The target is a GNAT family acetyltransferase from Ligilactobacillus salivarius.

Target sequence: MKEVEDLIIRKLSSNDLNDFREIITQKEVARMAGFAPVSSFASFYLSQMLQNGAWGLVVNKKVVGVICIYDLPVKNSNKKTGEIGFILNQNYWYRGYMSKAIREICSHVKEDYSQIKAITLVDNIASKKVLERNDFYFSETIMDNDEEKNIFLRNL

Starting minibinder sequence: MDKEAVRRYAEKLARDPEFAAVKDPSFQRGLQEILDAVLAARDSEALFTAGEDVILRRAPDLDPEERARREALLRKFYGKLVDFVALQAERRQ

Here is the predicted structure of the unmutated complex.
């Protein structure tokens, strides 16, 4: 049964703490996103997301996912690059929510960035599929703090 | 919090090229001040605000873009320290 039609994307807010805490305390979600799944630290992590202008994915009035695009410093003086990060409540995986959300966000910000980068653990197959469905292409594998990570790129 | 482990982690982190390459003594002092504030925090509320005064300290001699870059680096350092403390708490569960 499809539920993608009920997806609302809006700015995340401090009132979303309880829904956010549920997401970040799921161990597999936290591992793939690179933070500790400790409930008492949720308010700190949320404050960091809010400072970066995070979007919330809303299904039936519940925030079930978060997307951030972090501005990267101008490294190739001619182009603006962003780095996208995203998490989704594990109970909502494999239903097309994140693919739809990334498509809409990339369309929304297409005049703000010439390129968007995503970095994922090499074993994060779900994120790889979402990225590839959204016109991201594999660029390279890197070693970061003794972990292998894939870099994906999308030109806007 | 295991303060000795946090200090060792912070020292290792400060040697990463992205932090070590910024030679400005004011920036290097900022890294140390963030560590000191984290180590002095007595509860989670204090920990979650410990680095903000250091990060937001004005640097009127820097142009806005350079200031934003330095604030982003200081915030990254602070966030990594808080995450390390969170990992300590997770391992004790």
């Amino acid at each position: 049964m499809k539920e993608v039609e009920d997806l609302i994307i809006r700015k995340l807010s401090s009132n979303d703490l309880n829904d956010f805490r549920e997401i970040i305390t799921q161990k597999e979600v936290a591992r793939m996103a690179g933070f500790a799944p400790v409930s008492s630290f949720a308010s700190f992590y949320l404050s960091q997301m809010l400072q970066n202008g995070a979007w919330g994915l809303v299904v039936n009035k519940k925030v079930v996912g978060v997307i951030c695009i972090y501005d990267l410093p101008v490294k190739n003086s001619n182009k603006k690059t962003g780095e996208i990060g995203f998490i989704l409540n594990q109970n909502y995986w494999y239903r097309g929510y994140m693919s739809k959300a990334i498509r809409e966000i990339c369309s929304h910000v297409k005049e703000d960035y010439s390129q968007i980068k995503a970095i994922t653990l090499v074993d994060n197959i779900a994120s790889k599929k979402v990225l590839e469905r959204n016109d991201f292409y594999f660029s390279e594998t890197i070693m970061d703090n003794d972990e292998e990570k894939n870099i994906f790129l999308r030109n806007l | 919090m295991d303060k000795e482990a946090v200090r060792r982690y912070a020292e290792k982190l400060a040697r990463d090229p992205e932090f070590a390459a910024v030679k400005d003594p004011s920036f290097q002092r900022g890294l140390q001040e963030i560590l000191d504030a984290v180590l002095a925090a007595r509860d989670s509320e204090a920990l979650f605000t410990a680095g903000e005064d250091v990060i937001l300290r004005r640097a009127p001699d820097l142009d806005p873009e350079e200031r934003a870059r330095r604030e982003a680096l200081l915030r990254k350092f602070y966030g990594k320290l808080v995450d390390f403390v969170a990992l300590q708490a997770e391992r004790r569960q």

All structures and binding effects described here are computed predictions, and none is an experimental measurement.

Q: What happens when the starting binder takes F48→K + V82→G, in helices 4 and 5 respectively?

A: This mutant is expected to be a weaker binder. Both substitutions remove hydrophobic side chains, and glycine tends to destabilize helices. Neither design can be placed reliably on the target, however, so contacts cannot explain the result.

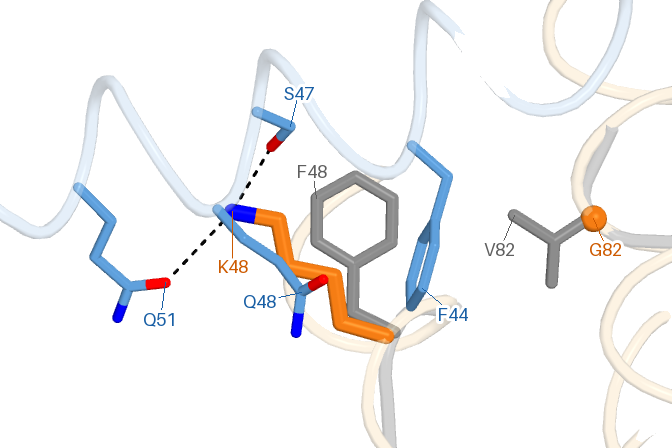
Binder F48→K + V82→G near target F44, S47, Q48 and Q51, with the old binder laid onto the new pose; old side chains are gray, new ones orange and target residues blue. Only one of the repeated predictions is pictured each time, with dashes for its possible hydrogen bonds; the text counts only contacts that most of the models share.

Q: How does A86→V + E90→D, both in helix 5, compare with the start?

A: A weaker binder is expected, again with no dependable model of the complex. Valine and aspartate suit helices less well than the residues they replace, which may contribute.

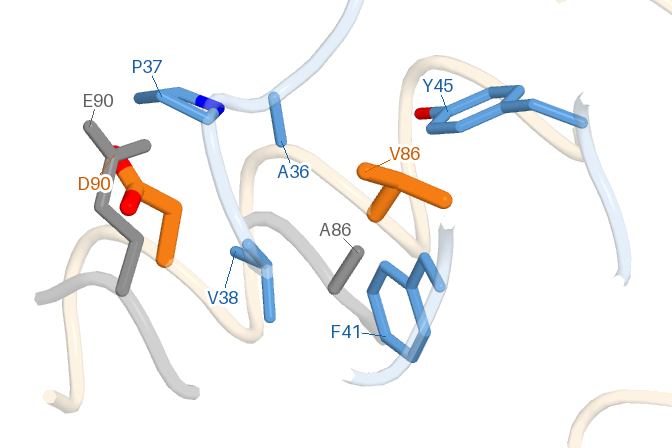
Binder A86→V + E90→D beside target A36, P37, V38, F41 and Y45.

Q: What about G79→N + Q93→E, in helix 5 and the terminal loop?

A: The pair is expected to make a weaker binder. It adds a polar side chain and a negative charge, but their partners on the target are unknown because the placement stays uncertain.

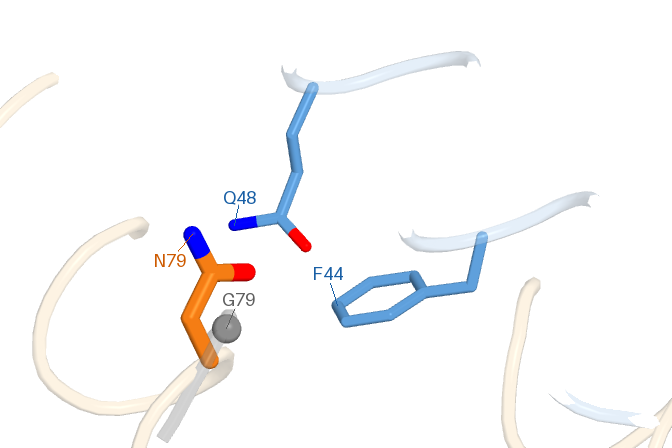
Binder G79→N near target F44 and Q48.

Q: How does F48→L + Y78→R + L87→R + Q93→E fare?

A: It is expected to be a weaker binder, and the start remains the running best. Helix 5 trades two largely hydrophobic side chains for arginines, but no reliable contacts show which substitution matters.

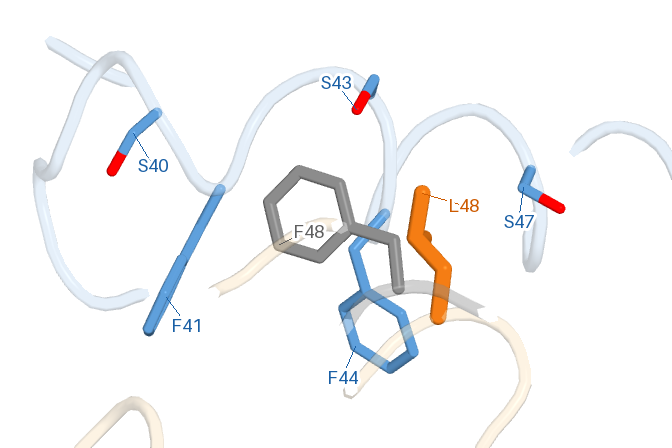
Binder F48→L with target S40, F41, S43, F44 and S47.

Q: What does F48→L + D83→H do?

A: This mutant is expected to be a stronger binder and becomes the running best. The model now settles on a binding position. Binder L48 rests against target S43 and F44, while binder H83, in helix 5, lies against target F35 and A36 and hydrogen-bonds to target Y45. A ring that can both pack and hydrogen-bond plausibly suits this patch better than charged aspartate, though neither substitution is tested alone.

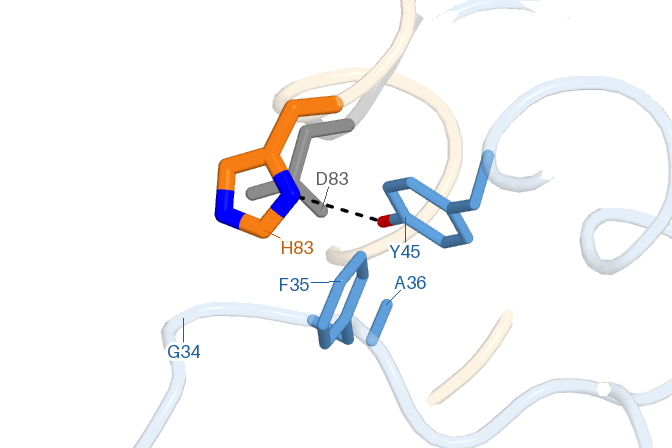
Binder D83→H beside target G34, F35, A36 and Y45.

Q: With those substitutions carried forward, what follows from H83→L + A89→Y?

A: A much weaker binder is expected, with no reliable placement. Leucine cannot make histidine's hydrogen bond to target Y45, and tyrosine adds bulk where binder A89 only grazes target V38 and F41. Either could contribute.

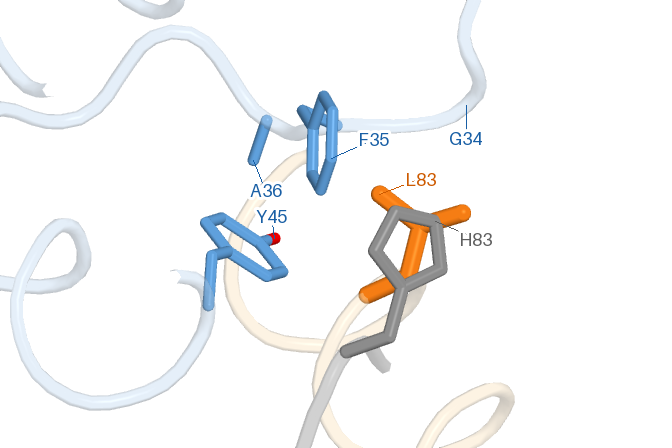
Binder H83→L near target G34, F35, A36 and Y45.

Q: How does the running best respond to G79→N + H83→Q?

A: The mutant is expected to be a much weaker binder, and its position becomes uncertain. Binder G79 lightly touches target F44 and Q48, where asparagine may fit poorly. Glutamine can hydrogen-bond, but lacks the ring that histidine offers target F35 and A36.

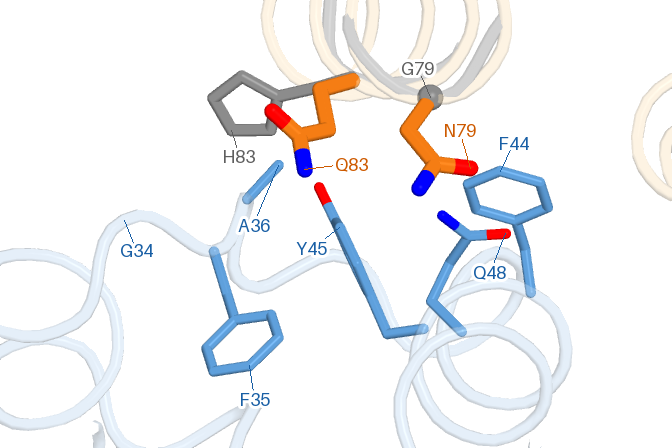
Binder G79→N + H83→Q, laid onto the earlier pose, with target G34, F35, A36, F44, Y45 and Q48.

Q: What is the effect of R75→H + L87→I in helix 5?

A: The expected result is a much weaker binder that cannot be placed with confidence. In the running best, R75 hydrogen-bonds to target Q51 and L87 leans on target A36. Histidine may lack the reach for the first contact, and isoleucine may branch awkwardly for the second.

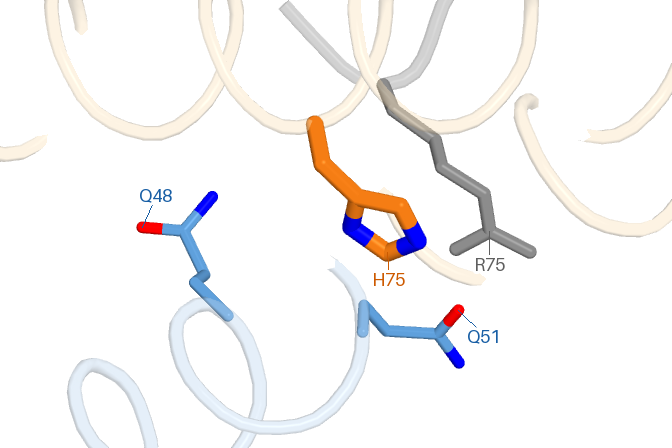
Binder R75→H near target Q48 and Q51.

Q: How does S44→A + L48→F + I55→A + R69→Y compare?

A: It is expected to be a much stronger binder, and all four substitutions enter the running best. Binder position 48 moves from target S43 and F44 to target F41 and F44, and binder Y69 meets target P73, where arginine has no lasting partner. Binder A44 gives up serine's contacts with target S40 and F41, while position 55 has no steady contact either way. The added aromatic packing is a likely reason, but credit cannot be divided.

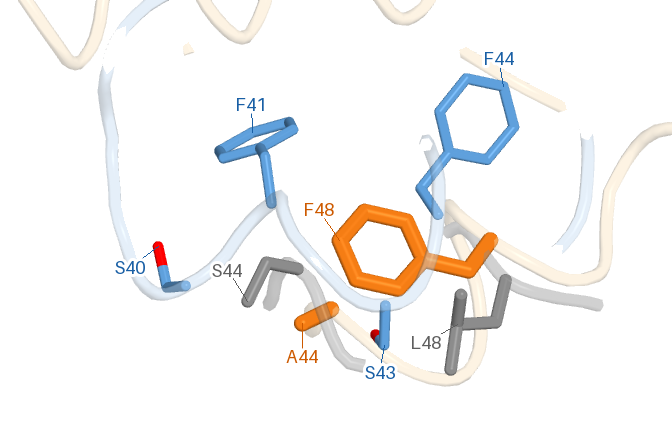
Binder S44→A + L48→F with target S40, F41, S43 and F44.

Q: From there, what does F48→L + Y69→R + H83→N + E90→A give?

A: A much weaker binder is expected, in a shifted position. Binder L48 still meets target F41 and F44, but R69 loses target P73. Binder N83 hydrogen-bonds to target Y45 and the backbone of target G34, and packs against Y45 instead of target F35 and A36. Binder A90 only skims target A36, P37 and V38, and binder V85 leaves target F41. The extra hydrogen bond apparently cannot offset the lost packing.

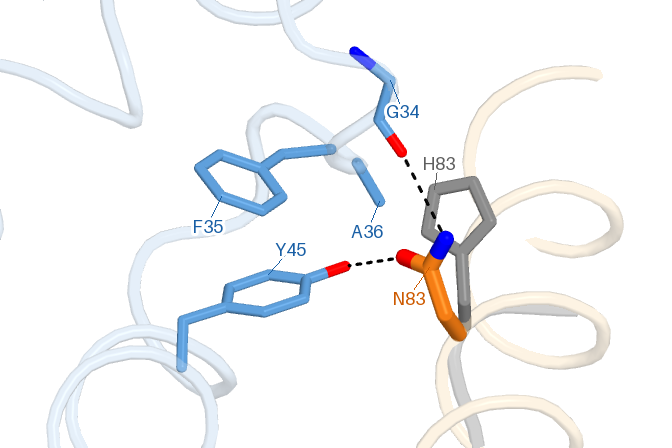
Binder H83→N beside target G34, F35, A36 and Y45.

Q: What about E66→D + V82→M, both in helix 5?

A: This mutant is expected to be a weaker binder. The shorter D66 loses a glancing contact with target K75. Binder M82 keeps valine's partners, target F41 and F44, but binder L47 loses target F41, suggesting that the longer side chain disturbs nearby packing.

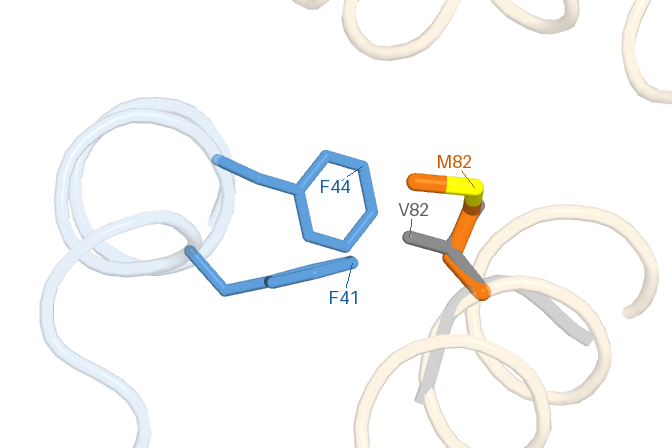
Binder V82→M with target F41 and F44.

Q: How does V85→M + A86→W fare?

A: It is expected to be a much weaker binder, with no trustworthy placement. Binder V85 and A86 both sit against target F41, so larger side chains may hold helix 5 away from that ring.

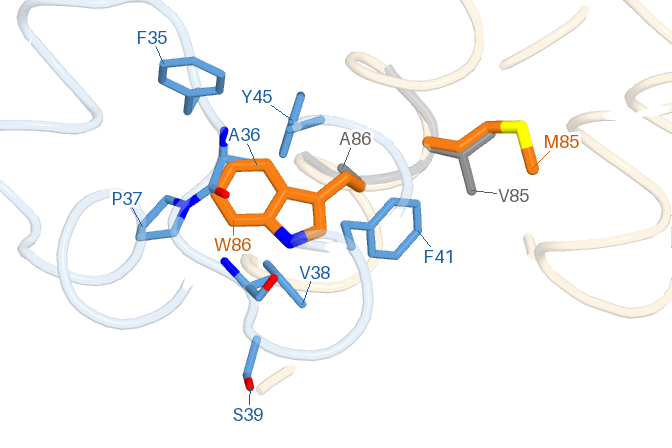
Binder V85→M + A86→W, laid onto the earlier pose, with target F35 to S39, F41 and Y45.

Q: What happens with F48→M + Y69→R?

A: The pair is expected to make a much weaker binder. Binder M48 keeps target F44 but loses target F41, R69 loses target P73, and binder H83 slips off target A36. This suggests that at least one of the two aromatic rings matters.

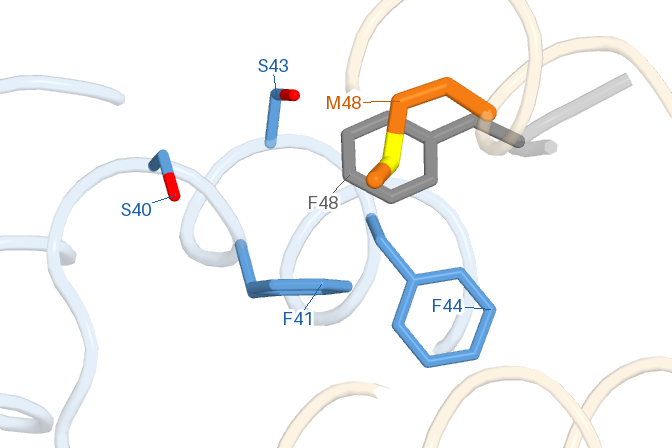
Binder F48→M near target S40, F41, S43 and F44.

Q: What does F48→L + Y69→A + V82→A + H83→N do?

A: A much weaker binder is expected, and the model no longer settles on a position. Each substitution shrinks a contacting side chain: binder 48 and 82 at target F41 and F44, 69 at target P73, and 83 at target F35, A36 and Y45. Too little packing probably remains.

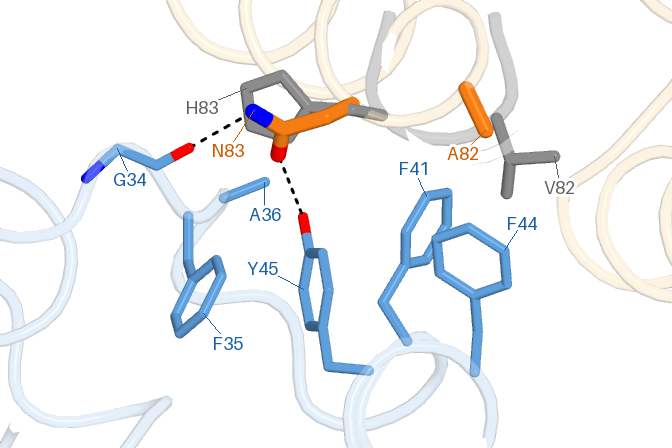
Binder V82→A + H83→N with target G34, F35, A36, F41, F44 and Y45.

Q: How does G79→Y + V82→W + E90→L + Q93→I compare?

A: This mutant is expected to be a much weaker binder and cannot be placed reliably. Large rings at binder 79 and 82 may crowd target F44. The other substitutions put hydrophobic side chains at positions facing target P37 and V38, with unknown separate effects.

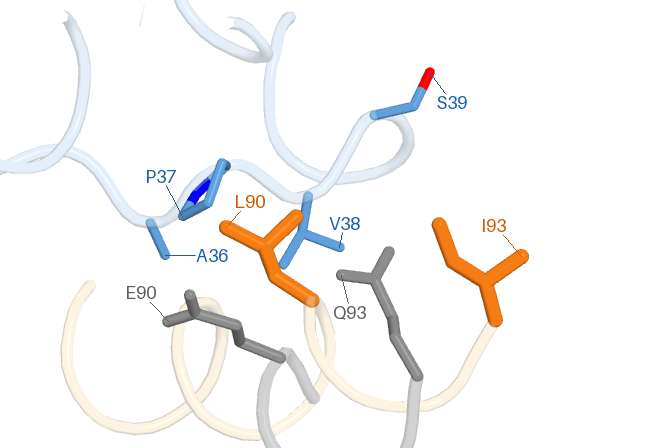
Binder E90→L + Q93→I, laid onto the earlier pose, near target A36, P37, V38 and S39.

Q: What follows from R29→E + E52→L + A89→Y + E90→A?

A: The expected outcome is a much weaker binder. Binder positions 29 and 52, in helices 3 and 4, have no steady target contact before or after. Binder Y89 packs more fully than alanine against target V38 and F41, and binder Y69 gains target K75. However, A90 only brushes target P37 and V38, where glutamate packs, and binder V85 loses target F41. These mixed contact changes do not readily explain so large a drop.

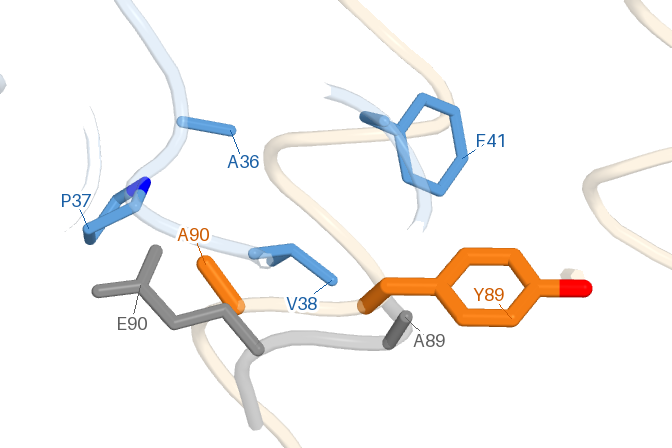
Binder A89→Y + E90→A beside target A36, P37, V38 and F41.

Q: What is the effect of A55→I + A89→E?

A: This mutant is expected to be a stronger binder and becomes the running best. Binder E89 rests against target F41, which alanine only grazes, perhaps using the nonpolar stem of its side chain. Binder R75 gains a hydrogen bond to target Q48 and packing against target Q51. The restored I55 has no steady target contact but might support the binder's fold, so either substitution could be responsible.

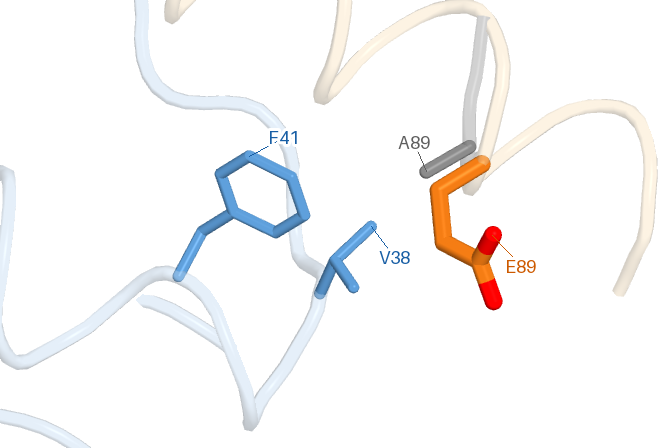
Binder A89→E near target V38 and F41.

The best design overall is the start with S44→A + R69→Y + D83→H + A89→E. It is expected to be a much stronger binder than the start, and its interface is modelled with confidence.

Final sequence: MDKEAVRRYAEKLARDPEFAAVKDPSFQRGLQEILDAVLAARDAEALFTAGEDVILRRAPDLDPEERAYREALLRKFYGKLVHFVALQEERRQ

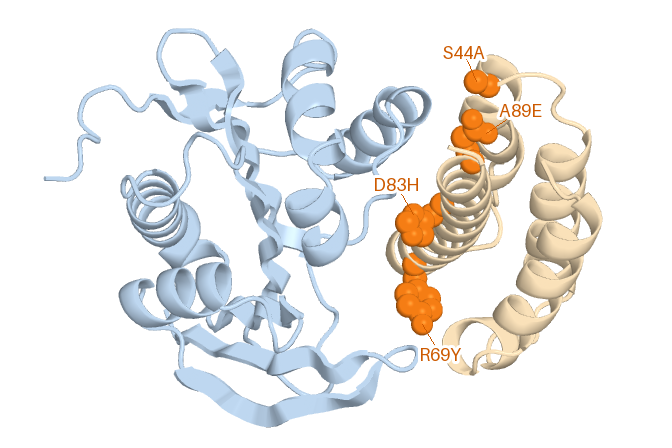
The whole final complex, with the target pale blue, the binder pale orange and side chains that differ from the start as orange spheres.

The predictions favor a binder that fits closely around target F41 and F44. Binder L47, F48, Y78, V82, V85 and A86 supply this largely hydrophobic surface, joined by E89. The better designs carry phenylalanine at 48 and compact side chains at 79, 82, 85 and 86. They also carry Y69, although its contact with target P73 is not among the final design's main ones.

Around that core, the predictions favor histidine at binder 83, which packs against target F35 and A36 while hydrogen-bonding to target Y45. They also favor long side chains with polar ends: binder R75 for target Q48 and Q51, and binder E90 for target P37 and V38.

They argue against replacing binder H83, shortening R75 or E90, removing the rings at 48 and 69 together, and adding bulk at 79, 82, 85 or 86. Because every mutant combines substitutions, each preference at a single position remains an inference.